Researcher: The target is a DUF7674 domain-containing protein from Spirosoma: MEDVIHKTELLSLLINRLPESREEFMGLPQETSIHVTLHLLSEVTVKLAHQHKHLALERCLLTAEEVLINGDKQVSDAFCTVYMYQLSMLMRHRDADSELIHRLLPYGLRTEYQRQLTAGLS

The starting binder is a nanobody: EVQLVESGGGVVQPGRSLRLSCAASGFPFNMFSMHWVRQAPGKGLEWIGNIYYFGLAYYNPSLKSLVTISRDDSTNTLYLQMNSLRAEDTAIYYCARGFGFGTIADLDYWGKGTLVTVSS

A model of the two together, with the target as the first chain:
């Protein structure tokens, strides 16, 4: 295993991986909860899709995948309940922005989306 | 301290339009998604729509043609424009802070609400 992402490292990781959105994340205080941080990541994802910034969107989704796969239990649980939940709810609208996000989902995010969609059908 | 104060409610005739305002303070308004929710007498909470910090809005499909949400980050104010009002639009209207999409349970701060009564 390479590095596990803990809650204290999440914000700095996002700032370093996502230069196109660095100012948004730098605007958050260092003591900001991982839930607020992951919520902002979901909104940045939607913004990039809406603005048709395909390369930045792909980078954003790959970074989100890294958080899901390499996060410790606290981080990965919050990721699923905040970030993926927000995107799953949005993708039910099937508008152009949500379809673009859906097409570009990396494998791990796609698998989690499918898990949440099946759970929500009950 | 986060504060949300709705205004613009009152009695209005059917078929008319009304614009509600929500004055926000105590947080960086320009970085947060905002929501409108309403509650008709004897009914549960009904989500009206949201607006992302960058200006994209989504609406409850049943209300989509009747409402418009906007924001003015220079005055920290959220707006709800309602058109062609009907008696069933009588409700307390709340603004709330939260995240892009989610359930009403995910909204962390709420205003006290403003009453809109649609009556002839």
């Amino acid at each position: 295993m390479e590095d596990v992402i803990h809650k204290t490292e999440l914000l700095s990781l996002l700032i370093n991986r996502l230069p196109e959105s660095r100012e948004e994340f730098m605007g958050l205080p260092q003591e900001t909860s991982i839930h607020v941080t992951l919520h902002l990541l979901s909104e940045v994802t939607v913004k990039l899709a809406h603005q048709h910034k395909h390369l930045a969107l792909e980078r954003c989704l790959l970074t989100a995948e890294e958080v899901l796969i390499n996060g410790d239990k606290q981080v990965s649980d919050a990721f699923c309940t905040v970030y993926m939940y927000q995107l799953s709810m949005l993708m039910r609208h099937r508008d152009a922005d949500s379809e673009l996000i859906h097409r570009l989902l990396p494998y791990g995010l796609r698998t989690e989306y499918q898990r949440q969609l099946t759970a929500g059908l009950s | 301290e986060v504060q949300l104060v709705e205004s613009g409610g009152g009695v209005v005739q059917p078929g008319r339009s009304l614009r509600l305002s929500c004055a926000a303070s105590g947080f960086p308004f320009n970085m947060f998604s905002m929501h409108w929710v309403r509650q008709a007498p004897g009914k549960g909470l009904e989500w009206i729509g949201n607006i992302y910090y960058f200006g994209l809005a989504y609406y409850n499909p049943s209300l989509k043609s009747l409402v418009t949400i906007s924001r003015d980050d220079s005055t920290n104010t959220l707006y709800l424009q309602m058109n062609s009002l009907r008696a069933e639009d009588t409700a307390i209207y709340y603004c709330a802070r939260g995240f892009g999409f989610g359930t009403i349970a995910d909204l962390d701060y709420w205003g006290k609400g403003t009453l809109v009564t649609v009556s002839s």

Where do they meet?

Modeller: On a mostly helical surface. Numbering each chain sequentially, without an antibody scheme, binder S33 in CDR1 and the backbone of G100 in CDR3 hydrogen-bond to target E43. CDR2 lies against target E24 and the stretch from L40 to H50, while its Y58 meets L90 and H93 and hydrogen-bonds to D95. CDR3 also reaches target H39, Q86, M89, L90 and H93. These structures and all the outcomes are predictions, with no measurements behind them.

Researcher: The first round is Y to R at position 53. Binder Y53 hydrogen-bonds to target E24 and touches L40 and E43. What happens?

Modeller: It ranks lower, so the starting design stays. No reliable pose emerges to explain why arginine falls short despite the nearby glutamates.

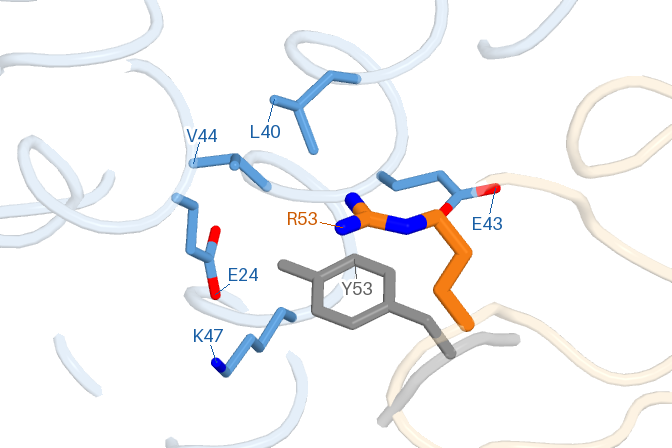
Y to R at position 53 near target E24, L40 and E43, with the old side chain gray, the new orange and target residues blue. These views use one predicted model apiece and draw its polar contacts as dashes; the description keeps to bonds found in a majority of the models.

Researcher: What about Y to F at that same position 53, with F to L at position 99, whose ring touches target H39?

Modeller: The pair is predicted to weaken binding and is dropped. Its placement is uncertain. Losing the hydroxyl that bonds to target E24 could matter, as could losing the ring at 99.

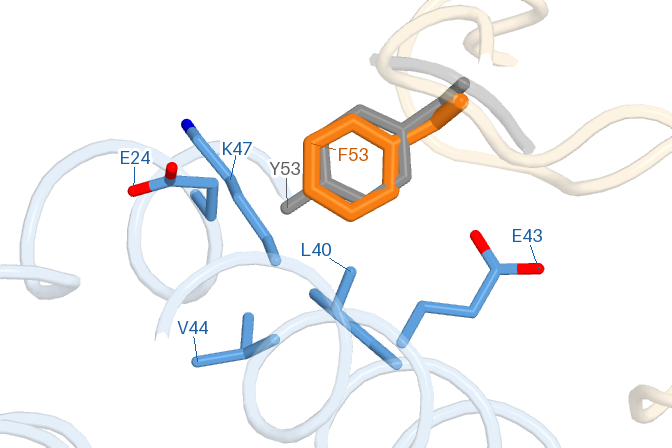
Y to F at position 53, near target E24, L40 and E43.

Researcher: And Y to M at position 53 with Y to F at position 52? Binder Y52 rests against target E43 and V46.

Modeller: That ranks far below the start, with no dependable pose. Both hydroxyls and a ring disappear, which may spoil the fit, but neither substitution can be blamed individually.

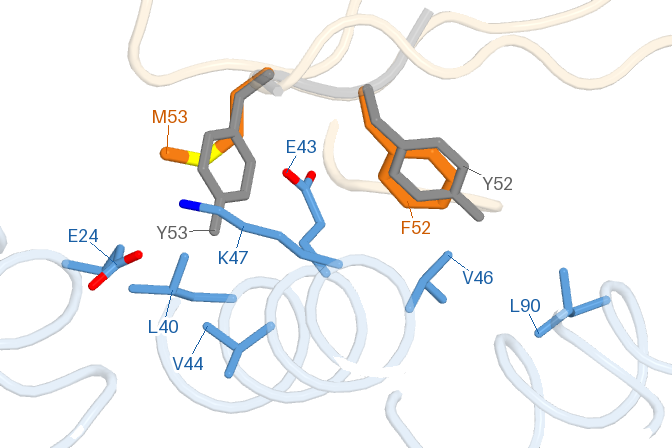
Y to M at position 53 and Y to F at position 52, near target E24, E43 and V46.

Researcher: Next is F to Y at position 32, which has no consistent contact with the target.

Modeller: It ranks higher and becomes the running best. Y32 makes no consistent contact either, while binder Y53 trades target L40 for K47. The effect may be indirect, as the contacts don't clearly explain it.

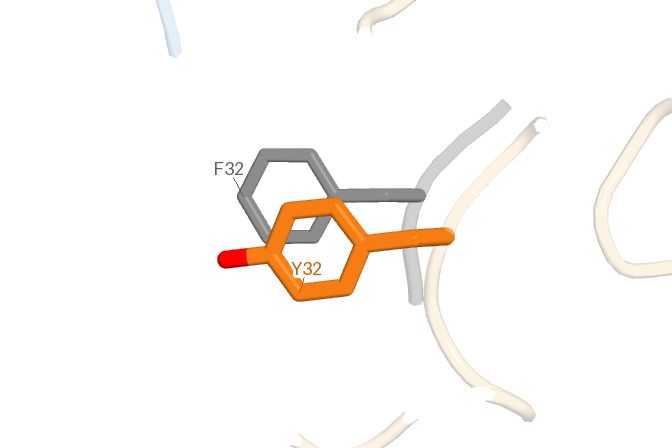
F to Y at position 32, with no target residue close enough to draw.

Researcher: With Y32 kept, binder F99 touches target V36, H39 and E43. How does F to Q at position 99 fare?

Modeller: It is predicted to be very damaging and is discarded. The variant cannot be placed confidently. A flexible, polar amide probably replaces the broad ring poorly against this helix.

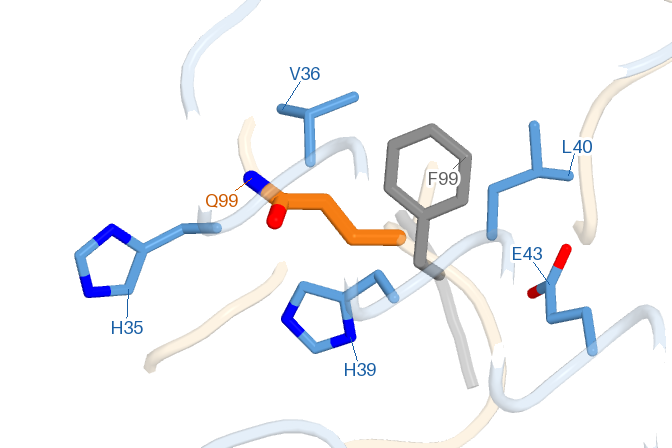
F to Q at position 99, overlaid on the earlier design's pose, near target V36, H39 and E43.

Researcher: Now L to K at position 56 and T to N at position 103. L56 touches target H50, and T103 grazes target Q86.

Modeller: Together they are predicted to strengthen binding, and both carry forward. K56 keeps target H50 and adds salt bridges to D95 and D97, while N103 only brushes target Y85. Charge pairing is a plausible reason, though the lysine is never tested alone.

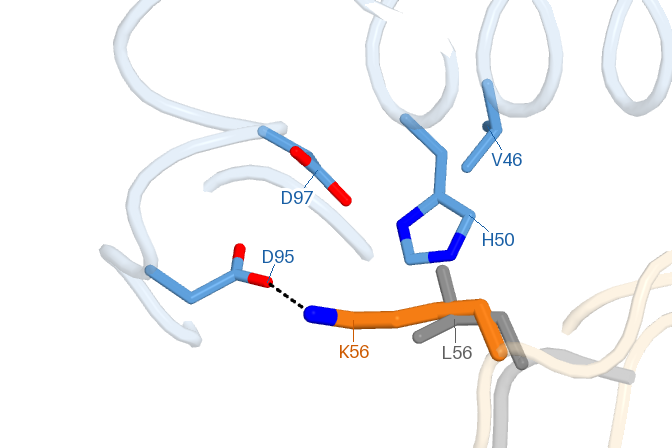
L to K at position 56, near target H50, D95 and D97.

Researcher: What of F to L at position 101? F101 lies against target M89, L90 and H93, and its backbone hydrogen-bonds to Q86.

Modeller: The design is more likely to bind, by the model, so L101 joins the running best. It keeps those interactions except with target H93. A smaller aliphatic side chain may fit the hydrophobic M89 and L90 patch more comfortably.

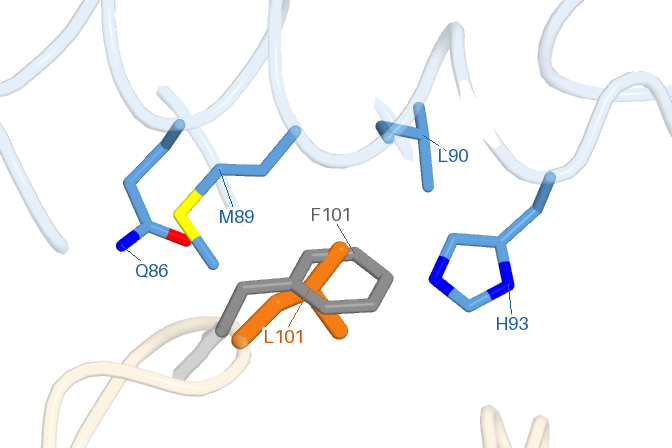
F to L at position 101, near target Q86, M89, L90 and H93.

Researcher: And Y to L at position 52, where the tyrosine still meets target E43 and V46?

Modeller: It ranks far lower, so Y52 stays. L52 touches only target E43. Binder K56 also loses its packing against target H50, and binder Y58 its hold on D95. The ring may help seat the wider loop.

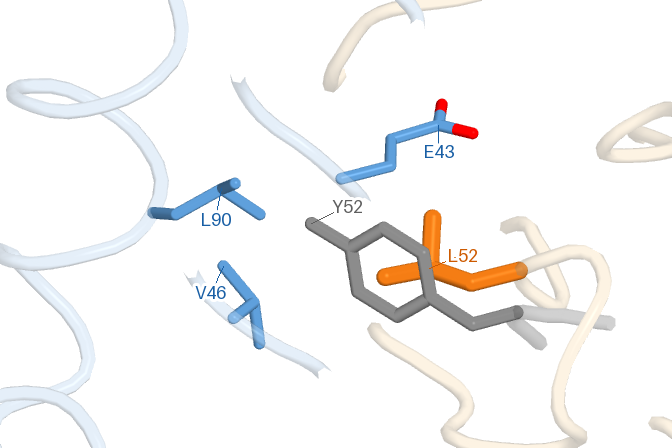
Y to L at position 52, near target E43, V46 and L90.

Researcher: This round pairs Y to F at position 53 with L to F at position 101. Y53 bonds to target E24 and touches K47; L101 meets target Q86, M89 and L90.

Modeller: Predicted binding weakens sharply, and neither is kept. F53 touches target E24, E43 and K47 but loses the hydrogen bond, while F101 regains target H93. Phenylalanine already ranks below leucine at 101, so the missing hydroxyl may be only part of the cost.

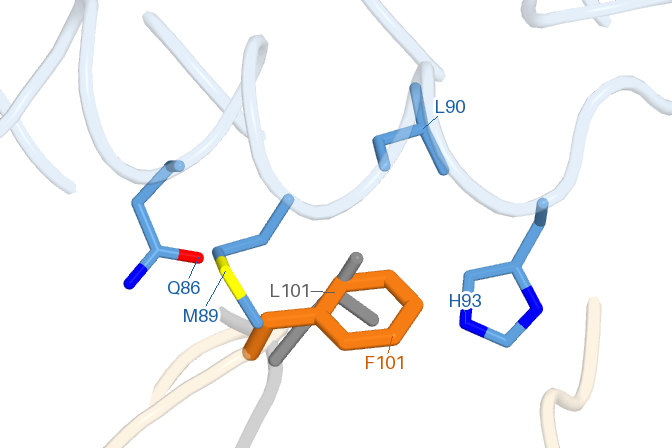
L to F at position 101, near target Q86, M89, L90 and H93.

Researcher: Next come F to Y at position 54 and G to E at position 102. F54 sits against target V46, K47 and H50; G102 just skims target M89.

Modeller: The pair ranks far below the running best and has no trustworthy pose. Either the hydroxyl or the new charge beside a hydrophobic patch could be responsible.

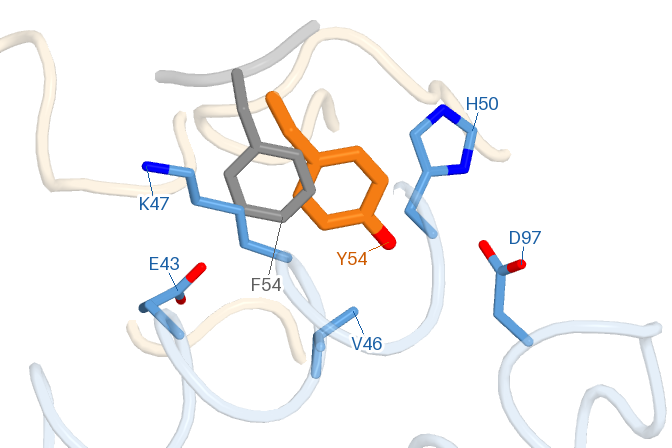
F to Y at position 54, near target V46, K47, H50 and D97.

Researcher: What does F to Y at position 54 do alone, starting from those same contacts?

Modeller: It too is predicted to be highly damaging, again without a reliable pose. The hydroxyl is therefore enough, perhaps because it crowds the site or is buried without a partner. The effect of E102 remains unknown.

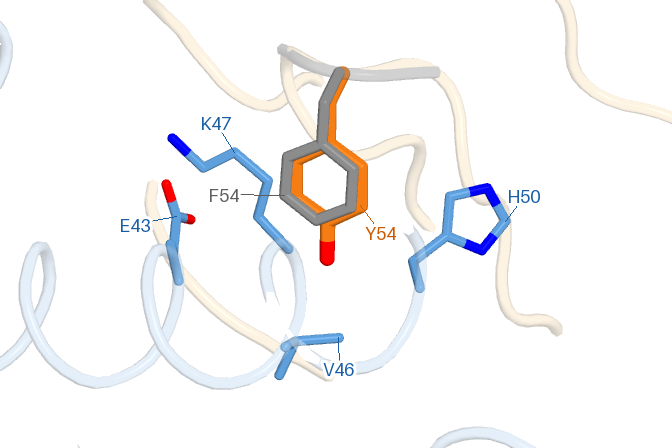
F to Y at position 54, near target E43, V46, K47 and H50.

Researcher: How about L to E at position 101? The leucine touches target M89 and L90, with its backbone bonded to Q86.

Modeller: It ranks lower, and L101 stays. E101 keeps those interactions, presses against target Q86 and hydrogen-bonds to H93, but binder F99 loses target E43. Placing a charge against hydrophobic residues probably costs more than the new bond returns.

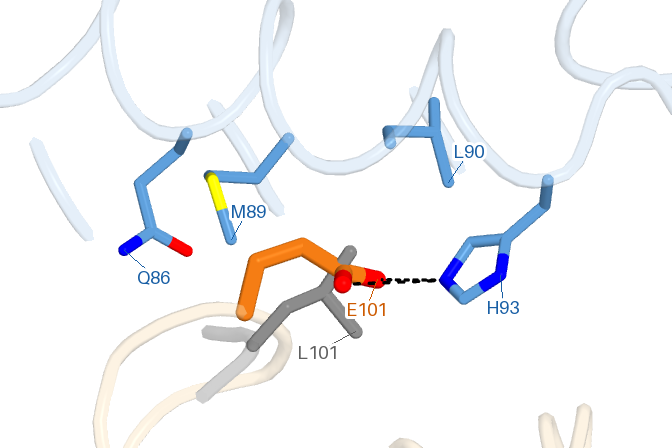
L to E at position 101, near target Q86, M89, L90 and H93.

Researcher: And F to T at position 54, replacing the ring against target V46, K47 and H50?

Modeller: By the model, that design is much less likely to bind, so F54 remains. The pose is uncertain, but threonine is probably too short and polar to cover the same surface.

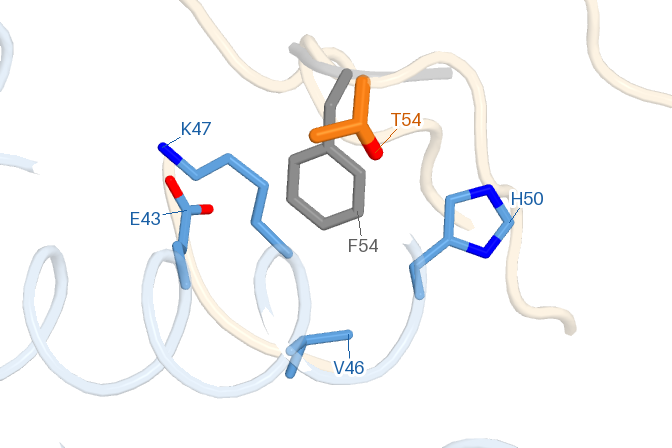
F to T at position 54, overlaid on the earlier design's pose, near target V46, K47 and H50.

Researcher: Binder D106 touches target H39. What follows from D to S at position 106?

Modeller: It is predicted to be tolerated, ranking about level, and the running best is unchanged. S106 has no lasting target contact, which suggests that the aspartate's contact contributes little.

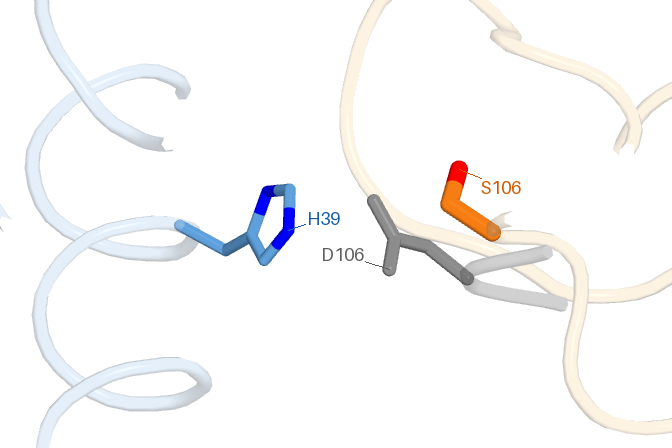
D to S at position 106, near target H39.

Researcher: What about G to Y at position 100, where the backbone hydrogen-bonds to target E43?

Modeller: It ranks much lower and is dropped. The Y100 backbone bonds to target Q86 instead. Binder L101 now rests against Q86 without its hydrogen bond and loses target M89, while binder F99 loses target E43. Glycine's small size or flexibility may be what lets this loop sit properly.

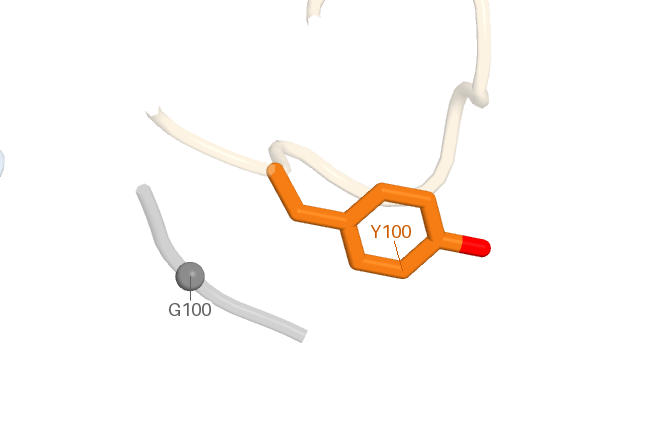
G to Y at position 100, with the old binder overlaid on the new pose and no target residue close enough to draw.

Researcher: And F to I at position 99, against target V36, H39 and E43?

Modeller: It is predicted to weaken binding greatly. I99 touches only target H39, gaining a backbone hydrogen bond there, and binder G100 loses its bond to target E43. Taken with the glutamine result, this suggests that the ring's shape matters beyond being hydrophobic.

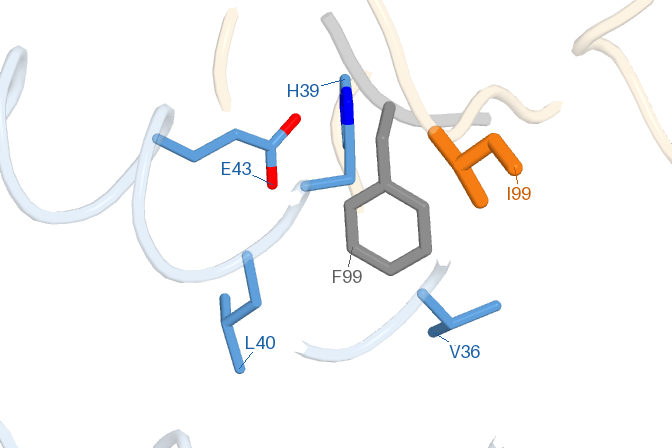
F to I at position 99, near target V36, H39, L40 and E43.

Researcher: Which design is best overall?

Modeller: The one carrying F to Y at position 32, L to K at position 56, F to L at position 101 and T to N at position 103. It ranks far higher than the start, with a confidently predicted interface.

Its sequence is: EVQLVESGGGVVQPGRSLRLSCAASGFPFNMYSMHWVRQAPGKGLEWIGNIYYFGKAYYNPSLKSLVTISRDDSTNTLYLQMNSLRAEDTAIYYCARGFGLGNIADLDYWGKGTLVTVSS

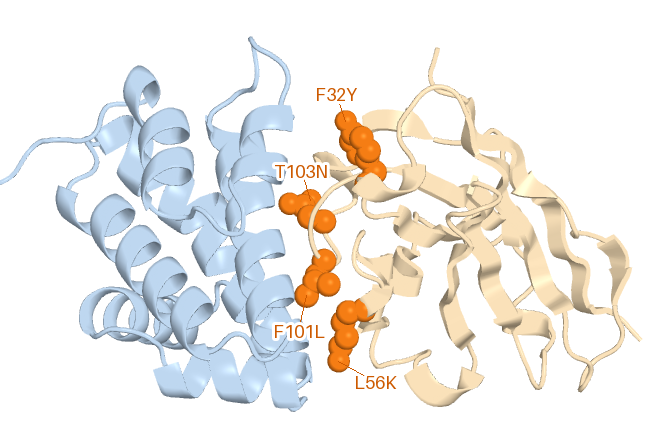
The final complex, with the target pale blue, the binder pale orange and side chains that differ from the start as orange spheres.

Researcher: What does this target want from a binder?

Modeller: The predictions favor aromatic side chains along its helices: binder Y52 against target E43 and V46, F54 against V46, K47 and H50, and F99 against V36, H39 and E43. At binder position 101, leucine suits target M89 and L90 better than phenylalanine or glutamate.

They also favor polar partners for the target's acids: binder S33 for E43, Y53 for E24, Y58 for D95, and probably K56 for D95 and D97, though its gain is shared with N103. In CDR3, the backbones of G100 and L101 bond to target E43 and Q86 respectively. Binder Y32 seems to help indirectly, and position 106 accepts serine.

The predictions argue against replacing the binder's rings at 52, 53, 54 and 99 with the non-aromatic residues tried, adding a hydroxyl at 54, putting bulk at 100 or placing a negative charge at 101.